# A nanobody against a bacterial putative zinc ribbon domain-containing protein

The target, a putative zinc ribbon domain-containing protein from bacteria: MTTYKSCQSCGMPLAKDELGGGTEKDGSKSTKYCSHCYMNGEFTLPHITVDEMKERVKEKIVEFGMPKFIARMFTRNIPKLERWHSRK

The starting nanobody (VHH): DVQLVESGGGLVQAGGSLRLSCAASGFTKSDPLLYWGRQAPGKGREWVSGISVSTGSTYYADSVKGRFTISRDNAKNTLYLQMNNLKPEDTALYYCARGGEGMWALYYWGQGTQVTVSS

Co-folded model of the target and the binder:
Amino acid sequence: MTTYKSCQSCGMPLAKDELGGGTEKDGSKSTKYCSHCYMNGEFTLPHITVDEMKERVKEKIVEFGMPKFIARMFTRNIPKLERWHSRK
Amino acid sequence: DVQLVESGGGLVQAGGSLRLSCAASGFTKSDPLLYWGRQAPGKGREWVSGISVSTGSTYYADSVKGRFTISRDNAKNTLYLQMNNLKPEDTALYYCARGGEGMWALYYWGQGTQVTVSS
Repeated sequence: MTTYKSCQSCGMPLAKDELGGGTEKDGSKSTKYCSHCYMNGEFTLPHITVDEMKERVKEKIVEFGMPKFIARMFTRNIPKLERWHSRK
Repeated sequence: DVQLVESGGGLVQAGGSLRLSCAASGFTKSDPLLYWGRQAPGKGREWVSGISVSTGSTYYADSVKGRFTISRDNAKNTLYLQMNNLKPEDTALYYCARGGEGMWALYYWGQGTQVTVSS
């Protein structure tokens, strides 16, 4: 049984998603993707590249009060998330 | 759920020392960075110090270099911050967090331990 702790698109902890996860086509909650990334069975930004996702996450980390080099370290593993395995 | 528990804060006179501890669980498999941050009343969060679990490399904000030392005990998953030569401007709520997985630090940080430095 695979239980994802982080959104497999952006890396946010799924337990902290106020909406309880993204939605599948039938309205049920996703166990892989957060509500910001995934709606109605599709990614909300379906054409975003992994590099663009890394930059969006870095921006949020810097807004939180961390230096840029720390934000880079925290986002190095985004390409390992399931959404990005077959893509770049 | 991930838990981070800080301890060791208190009231200390300027020039004094304190050692903070953080019991951390749920390390990620990749490049985890453990770190200390602080937030003074009415101010934004400030990153203080971090340590790479894999390499042992340490990092410090300029405001604390030479006065604070970060360390960890691998066997106990415990993070420490030795704070020497404390100044009133070090007064803040000190919290630990873990990184290495995207935005986890934005959502998982301890409740904090108060450090108050009197002049």

Let's begin at the site, numbering each chain sequentially instead of by an antibody scheme. The target offered a largely hydrophobic surface, including Ile61, Phe64, Phe69, Ile70, Met73 and Phe74 on helices, and Cys10, Met12, Pro13 and Met66 in loops. The nanobody's CDR1 lay against Phe74, its CDR2 against Phe69 and Met73, and its framework along the stretch from Phe64 to Ile70. CDR3 reached from the helices to the loop around Pro13.

All structures and outcomes here were predicted by a model, so experiments might tell a different story. Each step edited the best design so far, which we'll call the reference, and was judged against it.

## CDR1 and CDR3 on the hydrophobic surface

We start with Tyr35→Val in the binder's CDR1, which came out ahead in the prediction. The tyrosine had rested against the target's Met66 and Phe74, while the shorter valine reached only Phe74. Elsewhere, binder Pro32 picked up Phe74, binder Glu101 met the target's Ser6 and Leu81, and binder Gly102 lost its backbone hydrogen bond with Phe74. The benefit may have come from this wider resettling. The Val35 design became the reference.

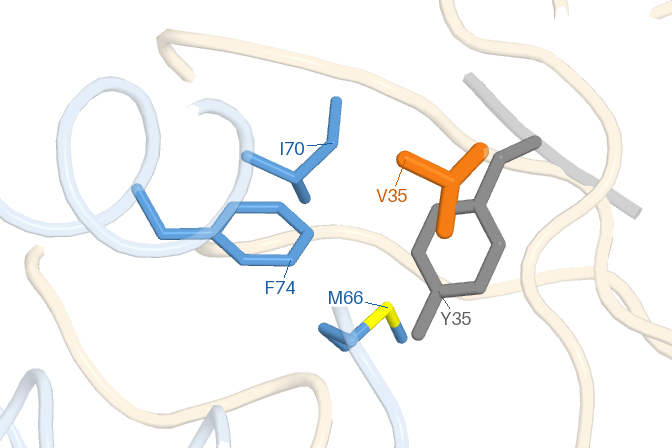
Tyr35→Val beside target Met66, Ile70 and Phe74, with the old side chain in gray, the new one in orange and target residues in blue. Throughout, dashed lines are the polar contacts of just the one model drawn; only those that persist from model to model count as bonds in the text.

Next, Gly99→Ala and Leu106→Ile, both in CDR3, were together computed to be strongly unfavorable. Gly99 had grazed target Phe74, and Leu106 had nestled against target Lys60, Ile61 and Phe64. The variant could not be placed reliably. An added methyl might have crowded the loop, or isoleucine's branch near the backbone might have spoiled the fit, but the pair left the cause open.

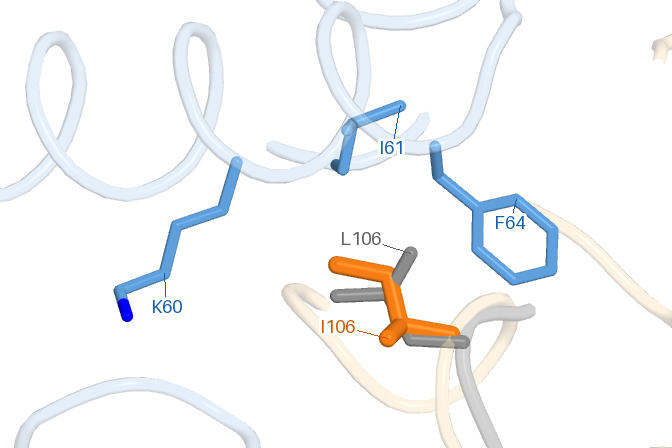
Leu106→Ile with target Lys60, Ile61 and Phe64.

On its own, Trp104→Leu in CDR3 came out behind in the prediction. The tryptophan had covered target Lys5 and Pro13 and hydrogen-bonded to Ser6 and the backbone of Gly11. Leucine, whose side chain cannot form hydrogen bonds, kept only Pro13. Binder Gly102 regained its bond to Phe74, but Pro32 let go of Phe74 and Glu101 stopped packing against Ser6. The losses apparently outweighed the gain, and Trp104 stayed.

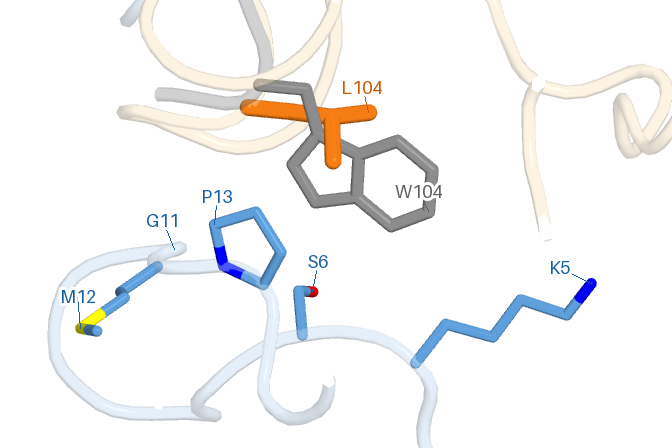
Trp104→Leu with target Lys5, Ser6, Gly11, Met12 and Pro13.

## Along the target's helices

Pairing Tyr59→Phe in CDR2 with Gly99→Val in CDR3 put the design far behind in the prediction. Tyr59 had lain across target Phe69 and Met73, and Gly99 at the edge of Phe74. No trustworthy complex emerged to show the new contacts. Because phenylalanine keeps the aromatic ring, the branched valine seemed the likelier problem, although neither edit was tested alone.

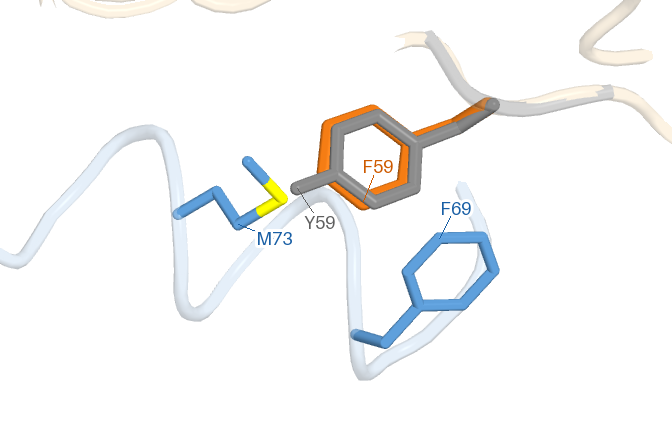
Tyr59→Phe near target Phe69 and Met73, with the variant overlaid on the reference pose.

The following step, Gly26→Ser in CDR1 with Leu106→Phe in CDR3, was computed to be highly unfavorable. Gly26 had made no lasting contact with the target, whereas Leu106 had fitted against Lys60, Ile61 and Phe64. The variant's position was uncertain. A rigid ring may have been too bulky for that spot, though an effect of serine on the shape of CDR1 could not be excluded.

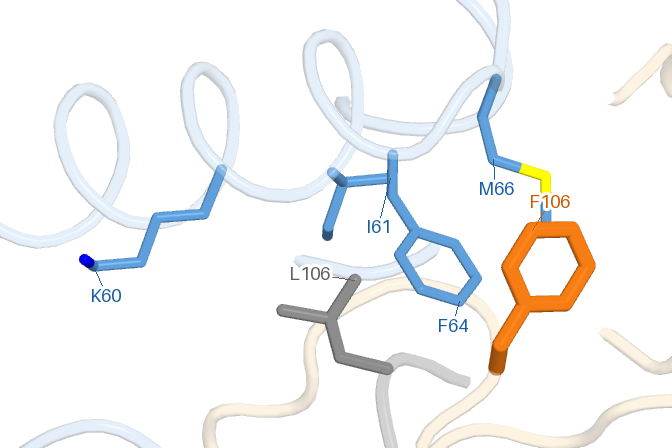
Leu106→Phe, superimposed on the reference pose, near target Lys60, Ile61, Phe64 and Met66.

## CDR3 between the helices and the Cys10 loop

With Pro32→Leu in CDR1 and Met103→Pro in CDR3, the design came out far behind in the prediction. Pro32 had touched target Phe74, and Met103 had extended its flexible chain to target Cys10, Met12 and Val57. There was no dependable pose afterwards. Proline is shorter, restricts the backbone and lacks an amide hydrogen, so it could have disrupted CDR3, but Leu32 may also have contributed.

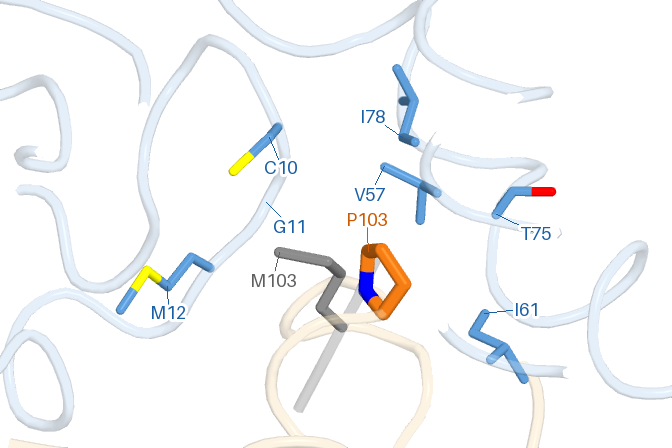
Met103→Pro among target residues including Cys10, Met12, Val57 and Ile61.

Two adjacent CDR3 edits, Leu106→Gln and Tyr107→Leu, were computed to be very unfavorable. The original residues had spanned two parts of the target, with Leu106 on the helix carrying Ile61 and Phe64, and Tyr107 on Met12, Pro13 and Lys16. The new contacts could not be established. Plausibly, a polar amide suited the greasy helix face poorly, while its neighbor lost a broad ring for packing.

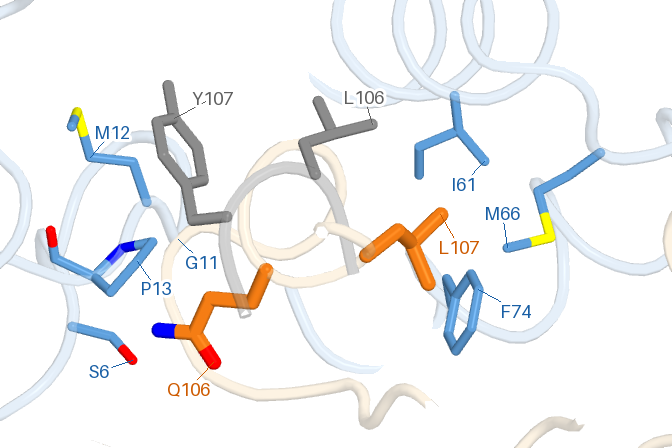
Leu106→Gln and Tyr107→Leu, overlaid on the reference pose, with target residues including Met12, Pro13, Ile61 and Phe74.

Then came Trp104→Ile with Tyr107→Ile, a pair that fell behind in the prediction. Both aromatic residues had leaned on target Pro13, and Trp104 had also supplied hydrogen bonds to Ser6 and Gly11. Rings often stack well against proline, and isoleucines may have been poor substitutes. Since the variant found no well-defined placement, that remained an inference.

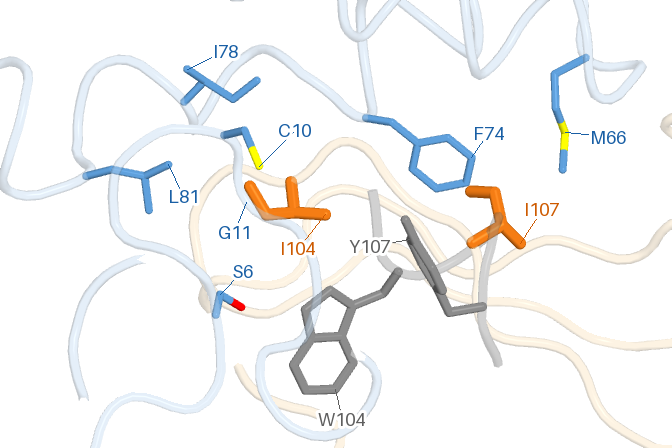
Trp104→Ile and Tyr107→Ile, superimposed on the reference pose, with target residues including Ser6, Cys10, Gly11 and Phe74.

## Around the target's Phe74

The combination of Val35→Lys in CDR1 and Gly102→Leu in CDR3 was computed to be unfavorable by a wide margin. Val35 had contacted target Phe74, while Gly102 had skimmed Gly11, Val57, Ile61, Phe74, Thr75 and Ile78. The edited nanobody had no convincing pose. A charge beside Phe74 could have been costly to bury, and such an enclosed glycine probably left little room for leucine.

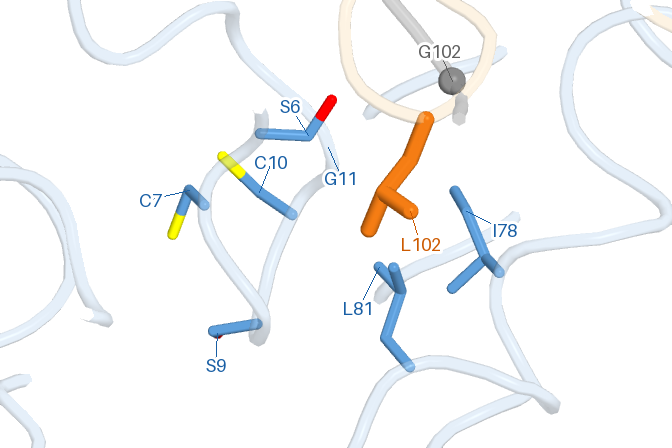
Gly102→Leu, laid over the reference pose, with target residues including Cys10, Gly11, Ile78 and Leu81.

A single CDR3 edit, Gly99→Leu, came out far behind in the prediction. Glycine had only brushed target Phe74, yet with leucine the complex could no longer be modelled with confidence. This time the loss belonged to position 99 alone. It suggested a need for glycine's small size or backbone freedom, consistent with the earlier pairs containing alanine and valine.

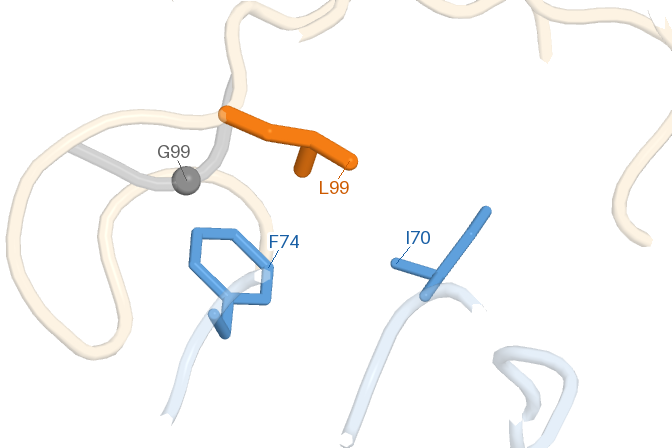
Gly99→Leu beside target Ile70 and Phe74.

## The Pro13 loop and the flanking CDRs

Ser52→Gly in CDR2, together with Tyr107→Trp in CDR3, was computed to be unfavorable. Ser52 had made only glancing contact with target Met73 and Arg76, while Tyr107 had sat against Met12, Pro13 and Lys16. The variant's pose was unresolved, leaving both a looser CDR2 and an oversized ring as possible explanations.

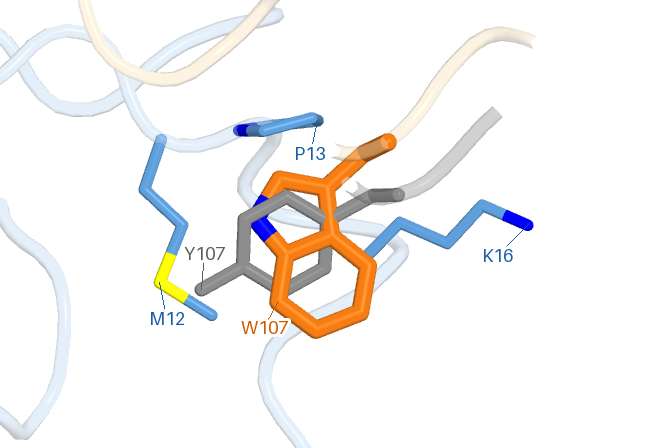
Tyr107→Trp in the paired variant, with target Met12, Pro13 and Lys16.

What about Tyr107→Trp alone? It too came out behind in the prediction, so the serine edit was not needed for a loss. Tyrosine's contacts with target Met12, Pro13 and Lys16 again gave way to an uncertain placement. Being aromatic was apparently not enough, and tyrosine's size or hydroxyl may have mattered. The reference still carried only Tyr35→Val.

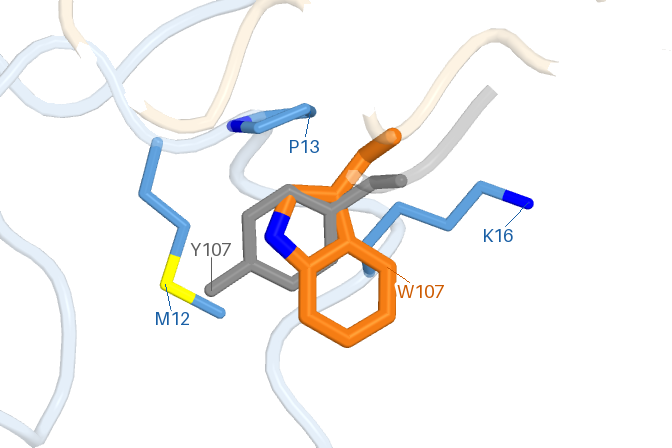
Tyr107→Trp alone, with target Met12, Pro13 and Lys16.

The next step joined Pro32→Ile in CDR1 to Trp104→Gly in CDR3, and it came out far ahead in the prediction. Like the proline, Ile32 lay against target Phe74. Gly104 gave up tryptophan's contacts with Lys5, Ser6 and Pro13 and made a backbone-to-backbone hydrogen bond with target Gly11.

Other binder contacts shifted too. Glu101 left Ser6 to meet target Thr75 and hydrogen-bond to the backbone of Asn77, Asp1 formed a salt bridge with target Lys16, and Val35 lost Phe74. Removing the large ring may have let CDR3 settle differently, or isoleucine may have improved the fit of CDR1. Neither edit could be credited alone, and both entered the reference.

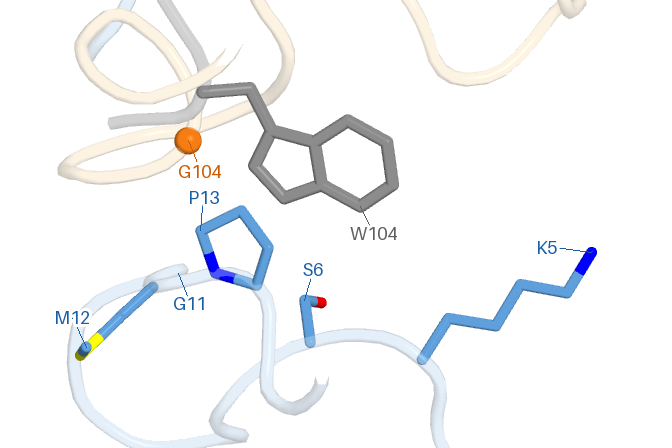
Trp104→Gly with target Lys5, Ser6, Gly11, Met12 and Pro13.

From there, Val35→Tyr and Gly104→His were jointly computed to be favorable. Valine had by then no consistent target contact, and the restored tyrosine reached Met66 and Phe74. His104 kept the backbone bond to target Gly11 and added packing against Pro13, while binder Leu33 lost target Met73. Recall that valine had earlier been preferred at position 35: either the surroundings had changed that preference, or histidine outweighed a cost. Both edits were carried forward.

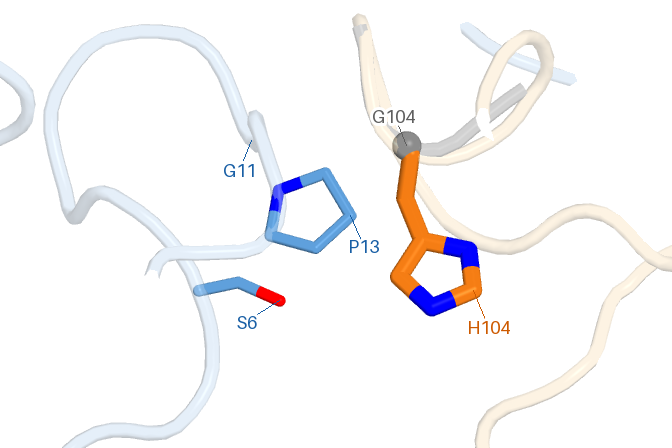
Gly104→His with target Ser6, Gly11 and Pro13.

## CDR3 against Ile61 and Phe74

Within CDR3, Ala105→Ile and Tyr108→Met came out far behind this reference in the prediction. Ile105 still touched target Ile61 and Phe74, and Met108 still touched Pro13 and Lys16, so the local contacts did not explain it. Farther away, binder Tyr35 lost Phe74, Trp47 lost its backbone hydrogen bond with target Gly65, and Glu101 stopped packing against Thr75. The pair may have nudged the nanobody out of position.

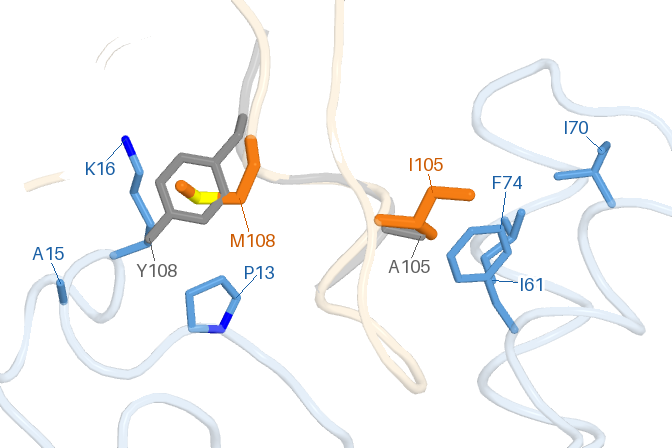
Ala105→Ile and Tyr108→Met with target residues including Pro13, Lys16, Ile61 and Phe74.

The CDR3 pair Gly99→Tyr and Gly100→Phe was computed to be strongly unfavorable. Each glycine had been just within reach of target Phe74, and with the rings in place no reliable arrangement appeared. Crowding or lost flexibility seemed likely, as with the other replacements at position 99, though the share due to position 100 was unknown.

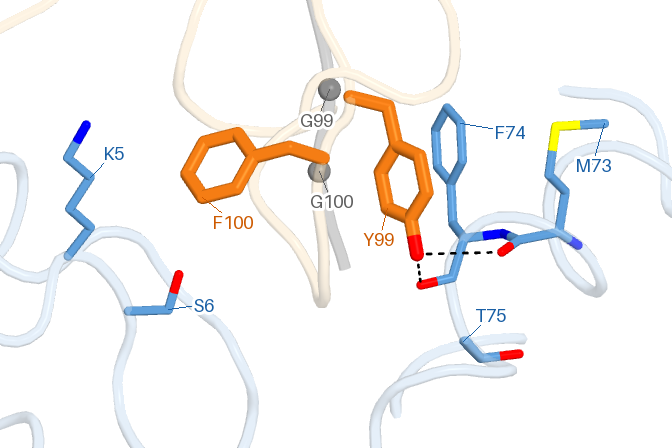
Gly99→Tyr and Gly100→Phe with target Lys5, Ser6, Met73, Phe74 and Thr75.

By itself, Ala105→Leu left the design far behind in the prediction. Leucine retained alanine's contacts with target Ile61 and Phe74 and even added Met66. However, binder Tyr35 lost Phe74, Trp47 lost its bond with Gly65, and Glu101 lost its hydrogen bond to the backbone of target Ile78. The Tyr35 and Trp47 losses echoed the Ile105 variant, suggesting that extra bulk here acted as a wedge.

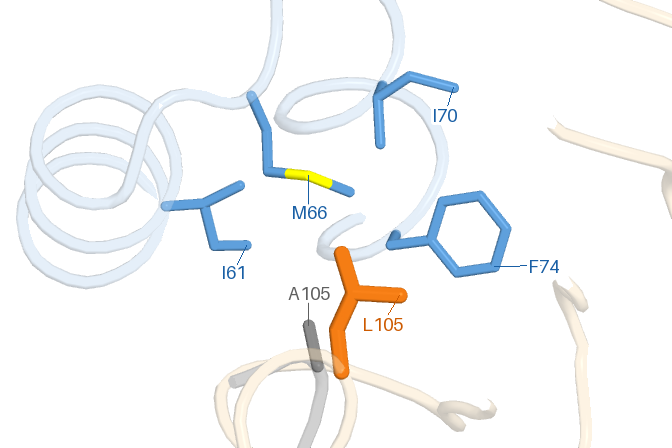
Ala105→Leu with target Ile61, Met66, Ile70 and Phe74.

Combining Gly100→Trp with Leu106→Tyr in CDR3 was computed to be highly unfavorable. Gly100 had lightly touched target Phe74, and Leu106 had held its place against Lys60, Ile61 and Phe64. The variant gave no credible pose from which to read contacts. Either large ring might have overfilled its space, and the reference was unchanged.

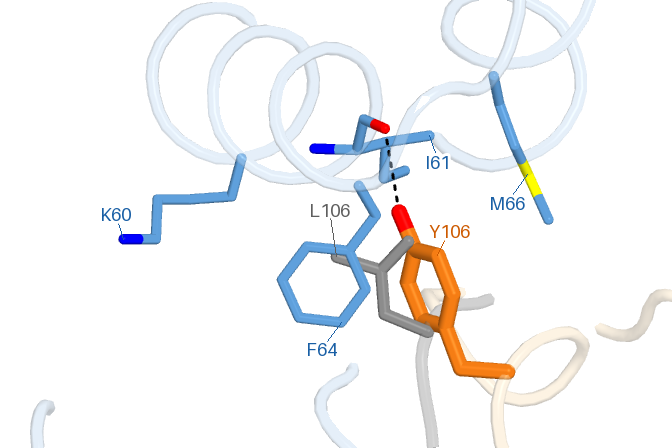
Leu106→Tyr with target Lys60, Ile61, Phe64 and Met66.

## The interface as a whole

The best design of the series: DVQLVESGGGLVQAGGSLRLSCAASGFTKSDILLYWGRQAPGKGREWVSGISVSTGSTYYADSVKGRFTISRDNAKNTLYLQMNNLKPEDTALYYCARGGEGMHALYYWGQGTQVTVSS

It came out far ahead of the start in the prediction, with a confidently modelled interface. Because position 35 had returned to tyrosine, its net edits were Pro32→Ile and Trp104→His.

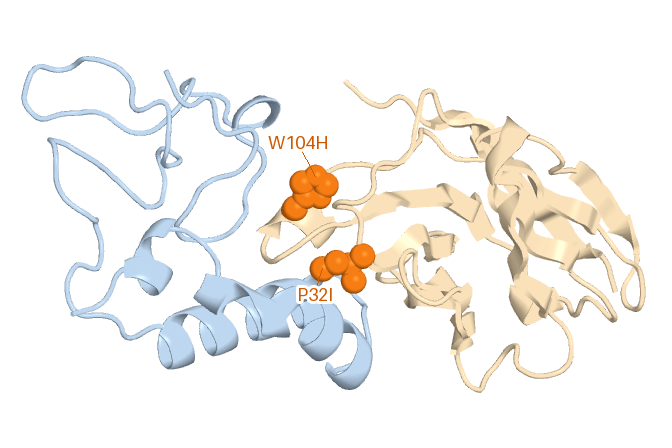
The final complex, with the target in pale blue, the binder in pale orange, and the changed side chains, Ile32 and His104, as orange spheres.

So what did this target want? The predictions favored a hydrophobic and aromatic cover for its helices. The binder's Ile32, Leu33 and Tyr35 gathered around target Phe74, Trp47 and Tyr59 lay on Phe69, and Arg45 and Trp109 met Phe64. Of these, Leu33 and the three framework residues were never varied.

In CDR3, the favored design hydrogen-bonded to the target's backbone through Glu101, Gly102, Met103 and His104. It placed methionine at 103 against Met12 and Val57, a small alanine at 105, leucine at 106 against Ile61 and Phe64, and tyrosines at 107 and 108 over Pro13 and Lys16. Glycine and histidine at 104 each appeared in a favorable pair, and each bonded to Gly11 through its backbone.

The clearest things to avoid, judging from single edits, were leucine at 99 or 105 and, less severely, leucine at 104 or tryptophan at 107. Every variant that replaced Gly100, Gly102, Met103 or Leu106 also fell far behind, though always alongside a second edit. Overall, the predictions favored a CDR3 that stayed small where it passed Phe74 and kept its backbone close enough to hydrogen-bond with the target.